Scientist: A tryptophan on a strand, surrounded mostly by loops, marks this site on a YbhB/YbcL family Raf kinase inhibitor-like protein from vascular plants. The binder is an 89-residue minibinder with two helices.

The target sequence is: MAQHVDYAHSPVLHKGHYHPLSEVQEFRLVSSAFHPDGRIPRKFTQEGQGSQRDESPPLEWYGVPDGTESLALIMQDPDAPDPNAPIVPWVHWVLTNIPPTLKGIPANFTTKDMDPKNEYAEIQEGVNDWKLPGYRGPNPPVGVHCYEFRLYALDCKLKLGHKATKDKVLDAIEGHVLGEALLIGHYGKDNFRRGRDSYVAPSLPSASGPGTPFVGK

The starting design is: MSLEEEFEKRYEKMVEDFLTRLFLMIEMLLEMFLKDLKKLIESGEATEESVRELIRRYIKALILFSKLFINQFLEIEKEFMEEVEEAFQ

This is the structural model for those sequences.
């Protein structure tokens, strides 16, 4: 049972005072493509749907803490390779230096061939556990796996470059984290046989943010 | 160099890269296995059966993780073969 959540109302932020939680919007991460704890649609997985395969899901976030200079994202599968006998969290996506002014990341995101002046061009795509840059979608070899999208709000920008791994990011952010948001999705091959890829996420801003940065149409 | 020789060199590179990534994964699993085996021995819980179960767990993990790398290689190979087919129509 998902808890009903109404986050539309944040009455006032008071600088330099205690502020009740009801007055501050919680730092949170969501996707228009699936509910929290919901199923990740096939188009965002290695199995794909039609011609759409292995695309990163759309993400958006709210309540970025004051003082944030950059955001970092780590997507991992803690159930790898088998949820009944996990060995190591498997890293699917590492992003660093996300500008704090951004409200999210569009679906099918990459900075490859992006105009350097684009608002998304500052984002660095780190190395996943296939030892390649960018996003690699779910393809669990057995069972239904949990996929964690973890977003960190940082008081600095990281200088890790294109070789950033999860471990390098976690080392670099120690002592710099102002907030953390978690989105969990699920995927397993049995889900396709039951039509569980249904899209039921709440409305989001149209698929493009201000100025669509996509190079991969 | 002929077009065929160029494609052959590219394919050899693709296989080499795949094998390199696969061996890195195998090395990781071996290191983890040895660490877990050391813990089992030091705890005094090492028996023929407990060691067999640890081995089975890591063999299963090796097979399952290998599927992840094979699937990636097959996708890259599919794209490569489409390029080859187009070049030789």

How do they fit together?

Colleague: That tryptophan is the target's W90, and the binder's M28, F65 and F69 lie against it. Helix 2 also runs along the target loops carrying P81, I87, W130 and P141. Every structure and every effect on binding here comes from computation, not from an experiment.

Scientist: In helix 2, the binder's K60 forms a salt bridge with the target's D82. Is K60Y a favourable change?

Colleague: Yes, it is predicted to be favourable, and it is carried forward. The tyrosine rests against D82 and hydrogen-bonds to it, while the binder's M28 and L68 gain contacts with the target's D129 and P141, respectively. An uncharged ring may suit this spot better than lysine, though the hydrogen bond need not be the reason.

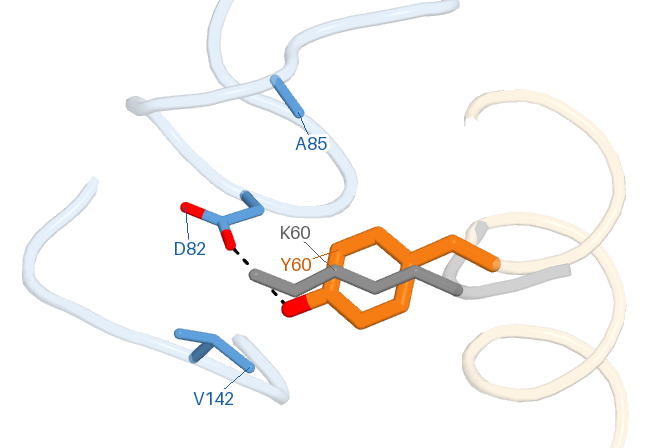
K60Y beside the target's D82, A85 and V142, with the old side chain gray, the new one orange and target residues blue. Throughout, dashed lines are the polar contacts of just the one model drawn; the text goes by what most predictions agree on, which may be fewer bonds.

Scientist: The binder's F69 sits against the target's W90 and W130. Does F69E make this a weaker binder?

Colleague: Not weaker; it is predicted to be stronger, in fact, so it stays. The glutamate only grazes the target's W130 and R136, but the binder shifts. Its E27 and M28 reach the target's K131, L29 replaces M25 against W90, and R21 leaves K131 and L132. The gain may come from that repositioning, or from placing a negative charge near R136.

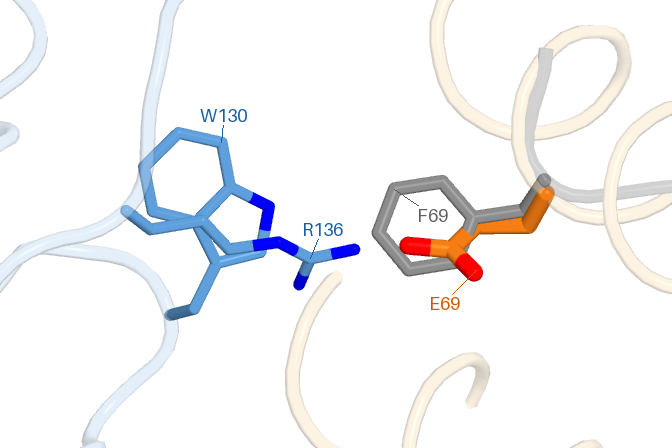
F69E near the target's W130 and R136, with the old binder laid onto the new pose.

Scientist: On helix 1, the binder's L24 leans on the target's K131. Does L24N hurt binding?

Colleague: No, it helps predicted binding greatly. The asparagine lies against the target's W130 and K131 and hydrogen-bonds to the W130 backbone. As the pose adjusts, the binder's E69 also bonds to W130, M25 returns to W90 and F65 reaches P141. A small amide probably satisfies exposed loop backbone as leucine cannot. The best design so far now carries L24N/K60Y/F69E.

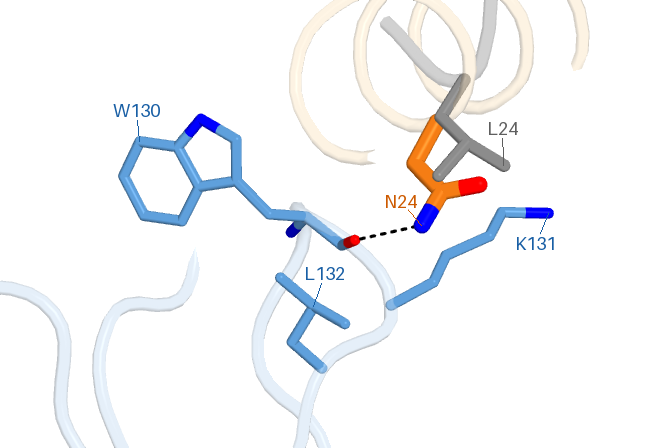
L24N with the target's W130, K131 and L132.

Scientist: R57, on binder helix 2, hydrogen-bonds to the backbone of the target's P86. Is R57Y favourable?

Colleague: No, the prediction is strongly unfavourable, and arginine stays. This candidate cannot be placed reliably on the target, so its contacts are unknown. Perhaps a rigid ring cannot reproduce arginine's reach and charge beside that loop.

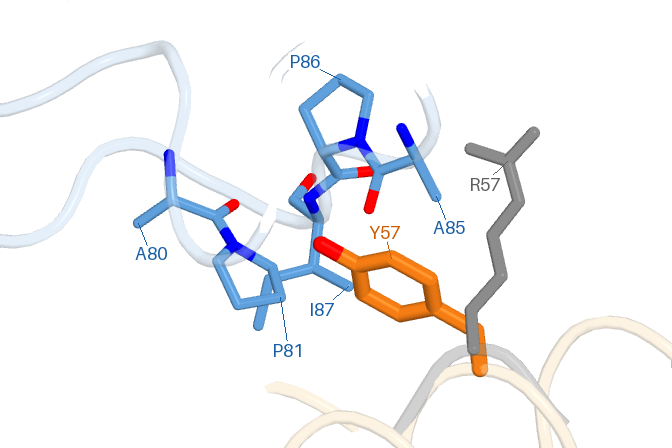
R57Y laid onto the earlier design's pose, near the target's P81, P86 and I87.

Scientist: The binder's N24 bonds to the target's W130 backbone, and its K35 forms a salt bridge with the target's D167. Does N24D/K35Y weaken binding?

Colleague: Yes, the modelled binding is much weaker, and neither substitution is kept. D24 only brushes W130 and K131, Y35 finds no lasting partner, and the shifted binder loses its M25 contact with W90 and its E69 bond to W130. Aspartate cannot donate a hydrogen bond as asparagine can, and tyrosine cannot form a salt bridge. Either loss could be responsible.

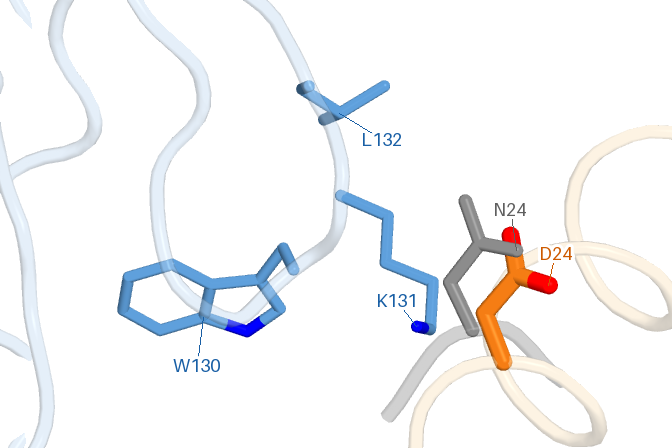
N24D with the target's W130, K131 and L132.

Scientist: Suppose the binder's R57, with its bond to the target's P86 backbone, becomes methionine. Does R57M hurt?

Colleague: Yes, predicted binding suffers badly, so the candidate is set aside. No dependable pose emerges. Methionine is long and flexible but lacks the charged, hydrogen-bonding tip, which suggests that flexibility alone is not enough.

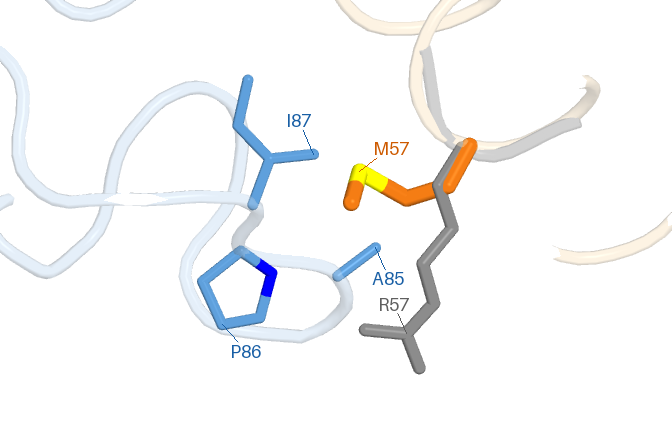
R57M laid onto the earlier design's pose, beside the target's A85, P86 and I87.

Scientist: The binder's Y60 touches the target's D82 and A85 and hydrogen-bonds to D82. Is Y60F a favourable substitution?

Colleague: It is computed to be neutral, neither favourable nor harmful, and tyrosine remains. Phenylalanine holds no consistent contact with the target, so the hydroxyl's bond appears dispensable. The earlier gain here may owe more to replacing lysine than to any particular new contact.

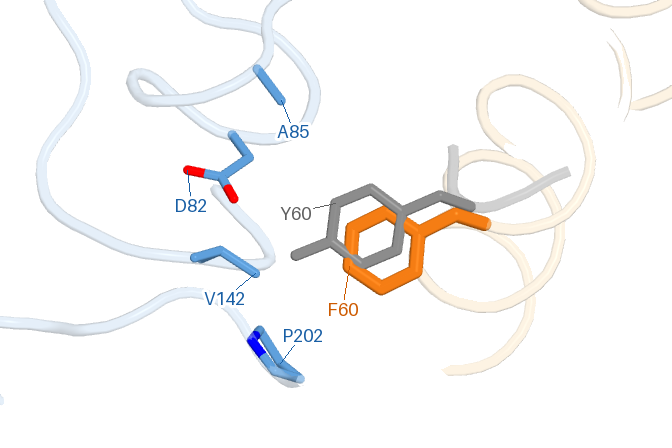
Y60F with the target's D82, A85, V142 and P202.

Scientist: Nearby, the binder's Y58 rests on the target's I87. Does Y58P make a weaker binder?

Colleague: Yes, a far weaker one in the prediction, so Y58 is retained. Proline hardly reaches I87, although the binder's R57 now touches it, and Y60 trades the target's A85 for P81. Proline removes a broad packing surface and also lacks the backbone hydrogen that a helix needs, so both effects may contribute.

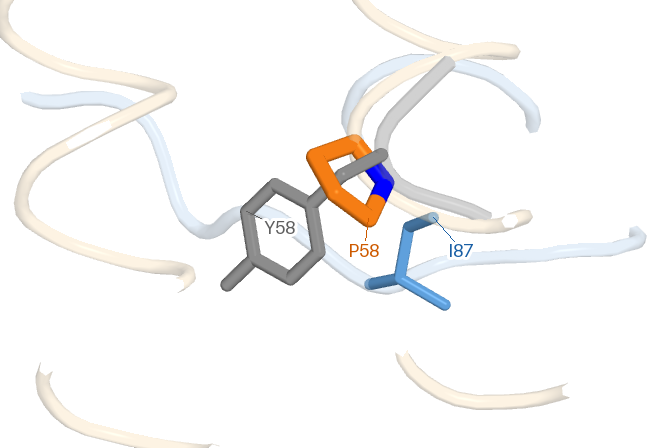
Y58P beside the target's I87, with the old binder laid onto the new pose.

Scientist: L29, in binder helix 1, contacts the target's W90. Does L29V hurt binding?

Colleague: No, it is essentially neutral in the model, and leucine stays. Valine still meets W90, though the pose moves and the binder's F65 loses the target's P141. A smaller hydrophobic side chain seems adequate here.

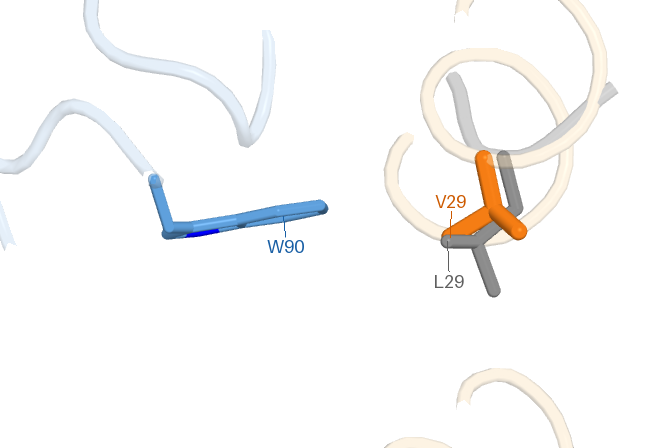
L29V beside the target's W90, with the old binder laid onto the new pose.

Scientist: The binder's M28 lies against the target's W90, D129 and K131. Would you call M28T favourable?

Colleague: Neutral, by prediction, so it is not adopted. Threonine keeps W90 and D129 and adds a hydrogen bond to the D129 backbone. It no longer touches K131, and the binder's E27 loses its salt bridge to that lysine. The gain and losses may cancel.

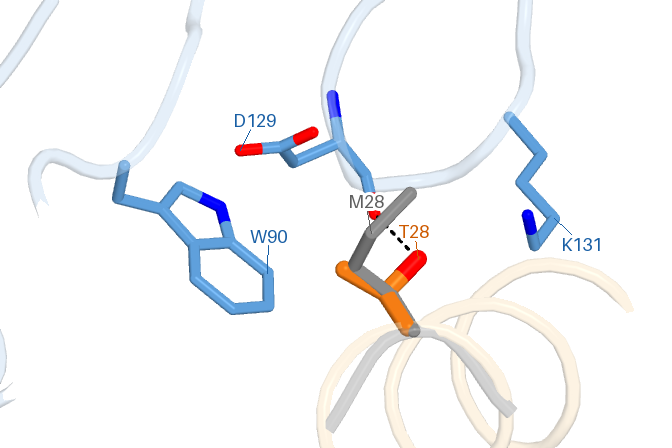
M28T with the target's W90, D129 and K131.

Scientist: Farther along helix 2, the binder's E75 just skims the target's R53. Does E75W weaken binding?

Colleague: The expected binding is not weaker, just equivalent, and E75 stays. Tryptophan makes only glancing contact with the target's G48, Q49 and R53, while the binder's Q72 picks up Q46. A large ring probably adds little unless it can be buried.

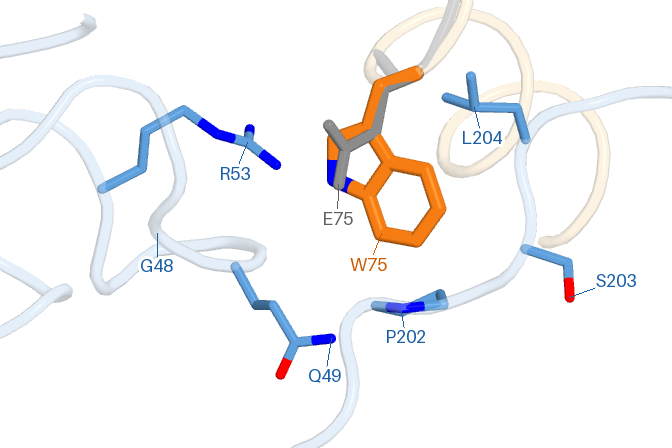
E75W near the target's G48, Q49 and R53, with the old binder laid onto the new pose.

Scientist: The binder's E79 forms a salt bridge with that same R53. Does binding suffer with E79H?

Colleague: No, predicted binding is about the same, and the substitution is not carried forward. Histidine makes no persistent contact. The salt bridge seems to contribute little, perhaps because water competes for charges at the edge of an interface.

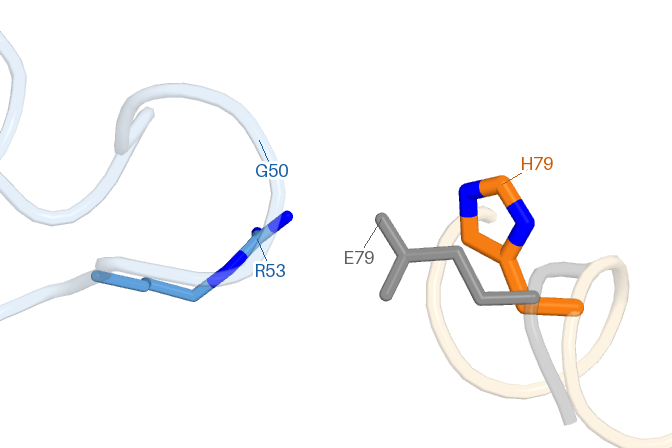
E79H with the target's G50 and R53.

Scientist: In helix 2, the binder's A61 touches the target's P81, and its L68 touches N139 and P141. Is A61M/L68A favourable?

Colleague: Yes, it is computed to be favourable, and both substitutions join the best design so far. M61 reaches among the target's A80, P81, I87, V88 and W90, while the backbone of A68 hydrogen-bonds to N139. The pose shifts, bringing the binder's R57 against I87, Y60 against P81 rather than A85, and F65 against A80. Methionine plausibly fills a hydrophobic hollow while alanine lets the helix settle, but neither can be credited alone.

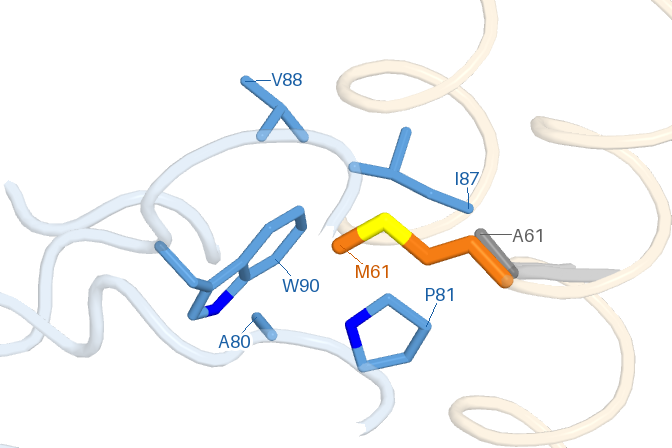
A61M among the target's A80, P81, I87, V88 and W90, with the old binder laid onto the new pose.

Scientist: K78, in binder helix 2, has no regular partner on the target. Does K78A make the binder weaker?

Colleague: Not weaker, just equivalent in the prediction, so lysine remains. Alanine has no partner either, which fits a position outside the interface. The binder's distant E27 loses its salt bridge to the target's K131 at no apparent cost.

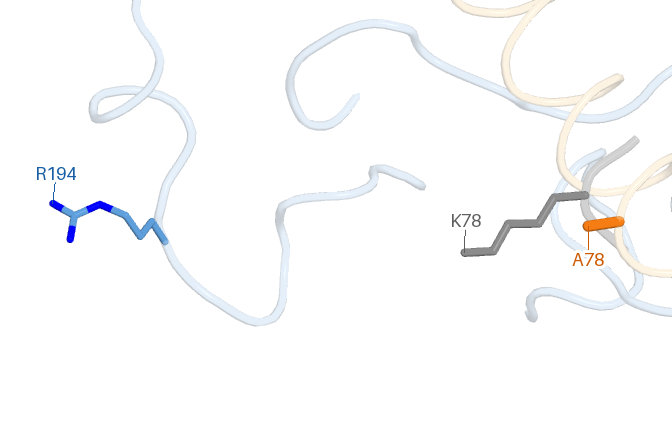
K78A with the target's R194.

Scientist: The binder's E86, late in helix 2, and F88, in the tail beyond it, make no stable target contacts. Does E86D/F88I hurt?

Colleague: No, the modelled effect is essentially neutral, and the pair is left out. Neither new side chain engages the target, so this end of the binder probably has little role in recognition.

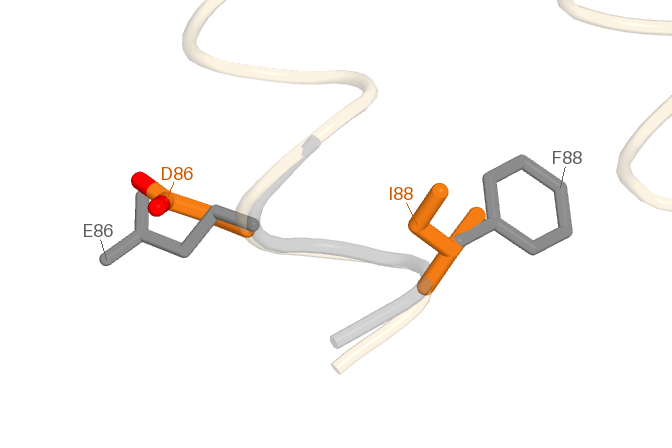
E86D/F88I with the old binder laid onto the new pose and no target residue close enough to draw.

Scientist: The binder's F65 nestles against the target's A80, P81, W90 and P141. Is F65M a favourable change?

Colleague: It is predicted to be neither favourable nor harmful, and F65 stays. Methionine keeps P81, W90 and P141 but not A80, and the binder's A68 gains contact with P141. Hydrophobic bulk seems sufficient here, with or without a ring.

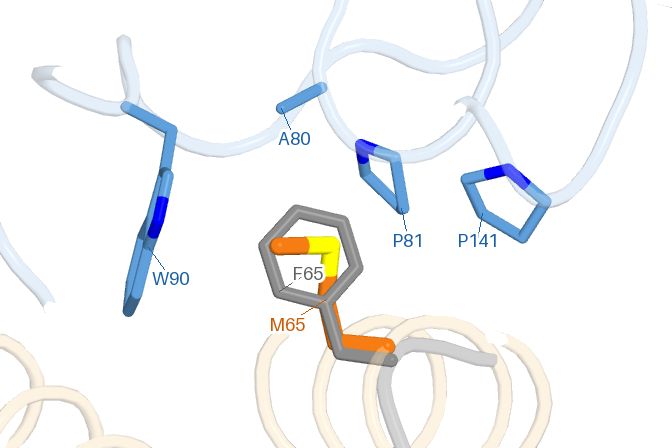
F65M among the target's A80, P81, W90 and P141.

Scientist: E4 and Q89 lie at opposite ends of the binder chain, neither in sustained contact with the target. Does E4N/Q89V weaken binding?

Colleague: No, computed binding is equivalent, and the best design so far is unchanged. Both replacements also stay clear of lasting contact, which likely explains why their chemistry matters so little.

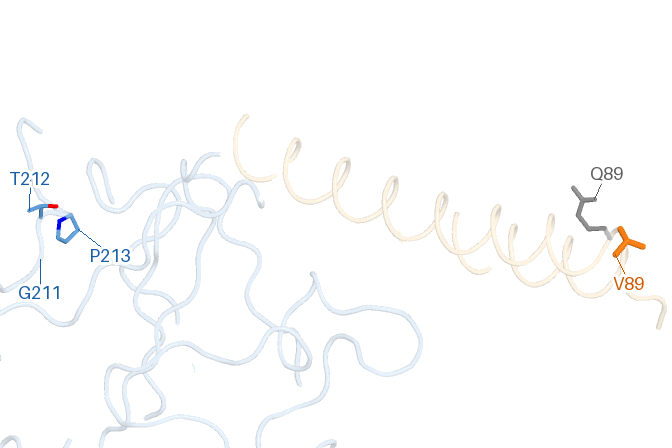
Q89V with the target's G211, T212 and P213.

Scientist: In the current pose, the binder's R57 lies against the target's I87. Does R57I hurt binding?

Colleague: Yes, predicted binding suffers severely, and arginine is kept. This candidate has no trustworthy pose. Isoleucine is shorter, uncharged and less suited to a helix. Tyrosine and methionine also fare badly, so arginine's reach and charge may be what matters. The contacts do not settle it, since the bond to P86 is absent from the current pose.

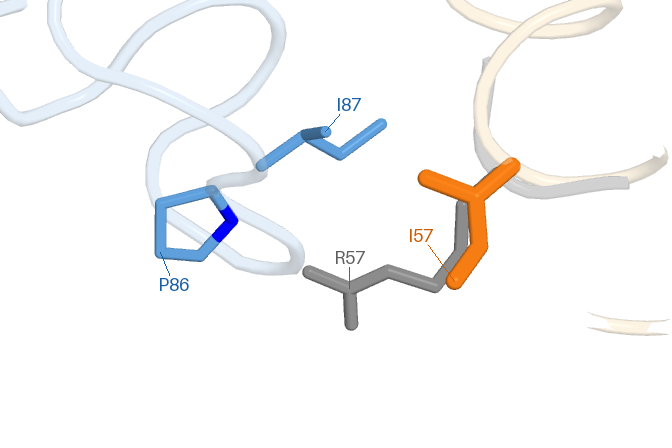
R57I laid onto the earlier design's pose, beside the target's P86 and I87.

Scientist: Which design ranks best overall?

Colleague: The one carrying L24N/K60Y/A61M/L68A/F69E. Its predicted binding is far better than the starting design's, and its interface is modelled with confidence.

Its sequence is: MSLEEEFEKRYEKMVEDFLTRLFNMIEMLLEMFLKDLKKLIESGEATEESVRELIRRYIYMLILFSKAEINQFLEIEKEFMEEVEEAFQ

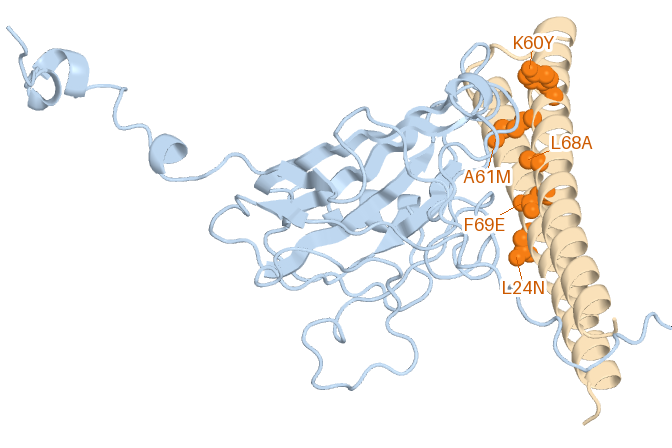
The whole final complex, with the target pale blue, the binder pale orange and side chains that differ from the start as orange spheres.

Scientist: So what does this target want from a binder?

Colleague: The predictions favour a hydrophobic centre over the target's W90 and the neighbouring P81, I87, V88 and P141. The binder supplies it through M25, M28, L29 and M32 on helix 1, and Y58, M61, L64 and F65 on helix 2. There is some latitude, since threonine at 28, valine at 29 and methionine at 65 are each tolerated. Methionine at 61 is favoured together with alanine at 68.

Around that centre, they favour polar groups matched to the target's loops: asparagine at binder position 24 for the W130 backbone, and glutamate at 69 for W130 and R136. Position 57 does best with arginine, while 60 accepts tyrosine or phenylalanine.

They argue against replacing the binder's R57, putting proline at 58, or combining aspartate at 24 with tyrosine at 35. The substitutions at 75, 78, 79 and the chain ends leave predicted binding about where it is.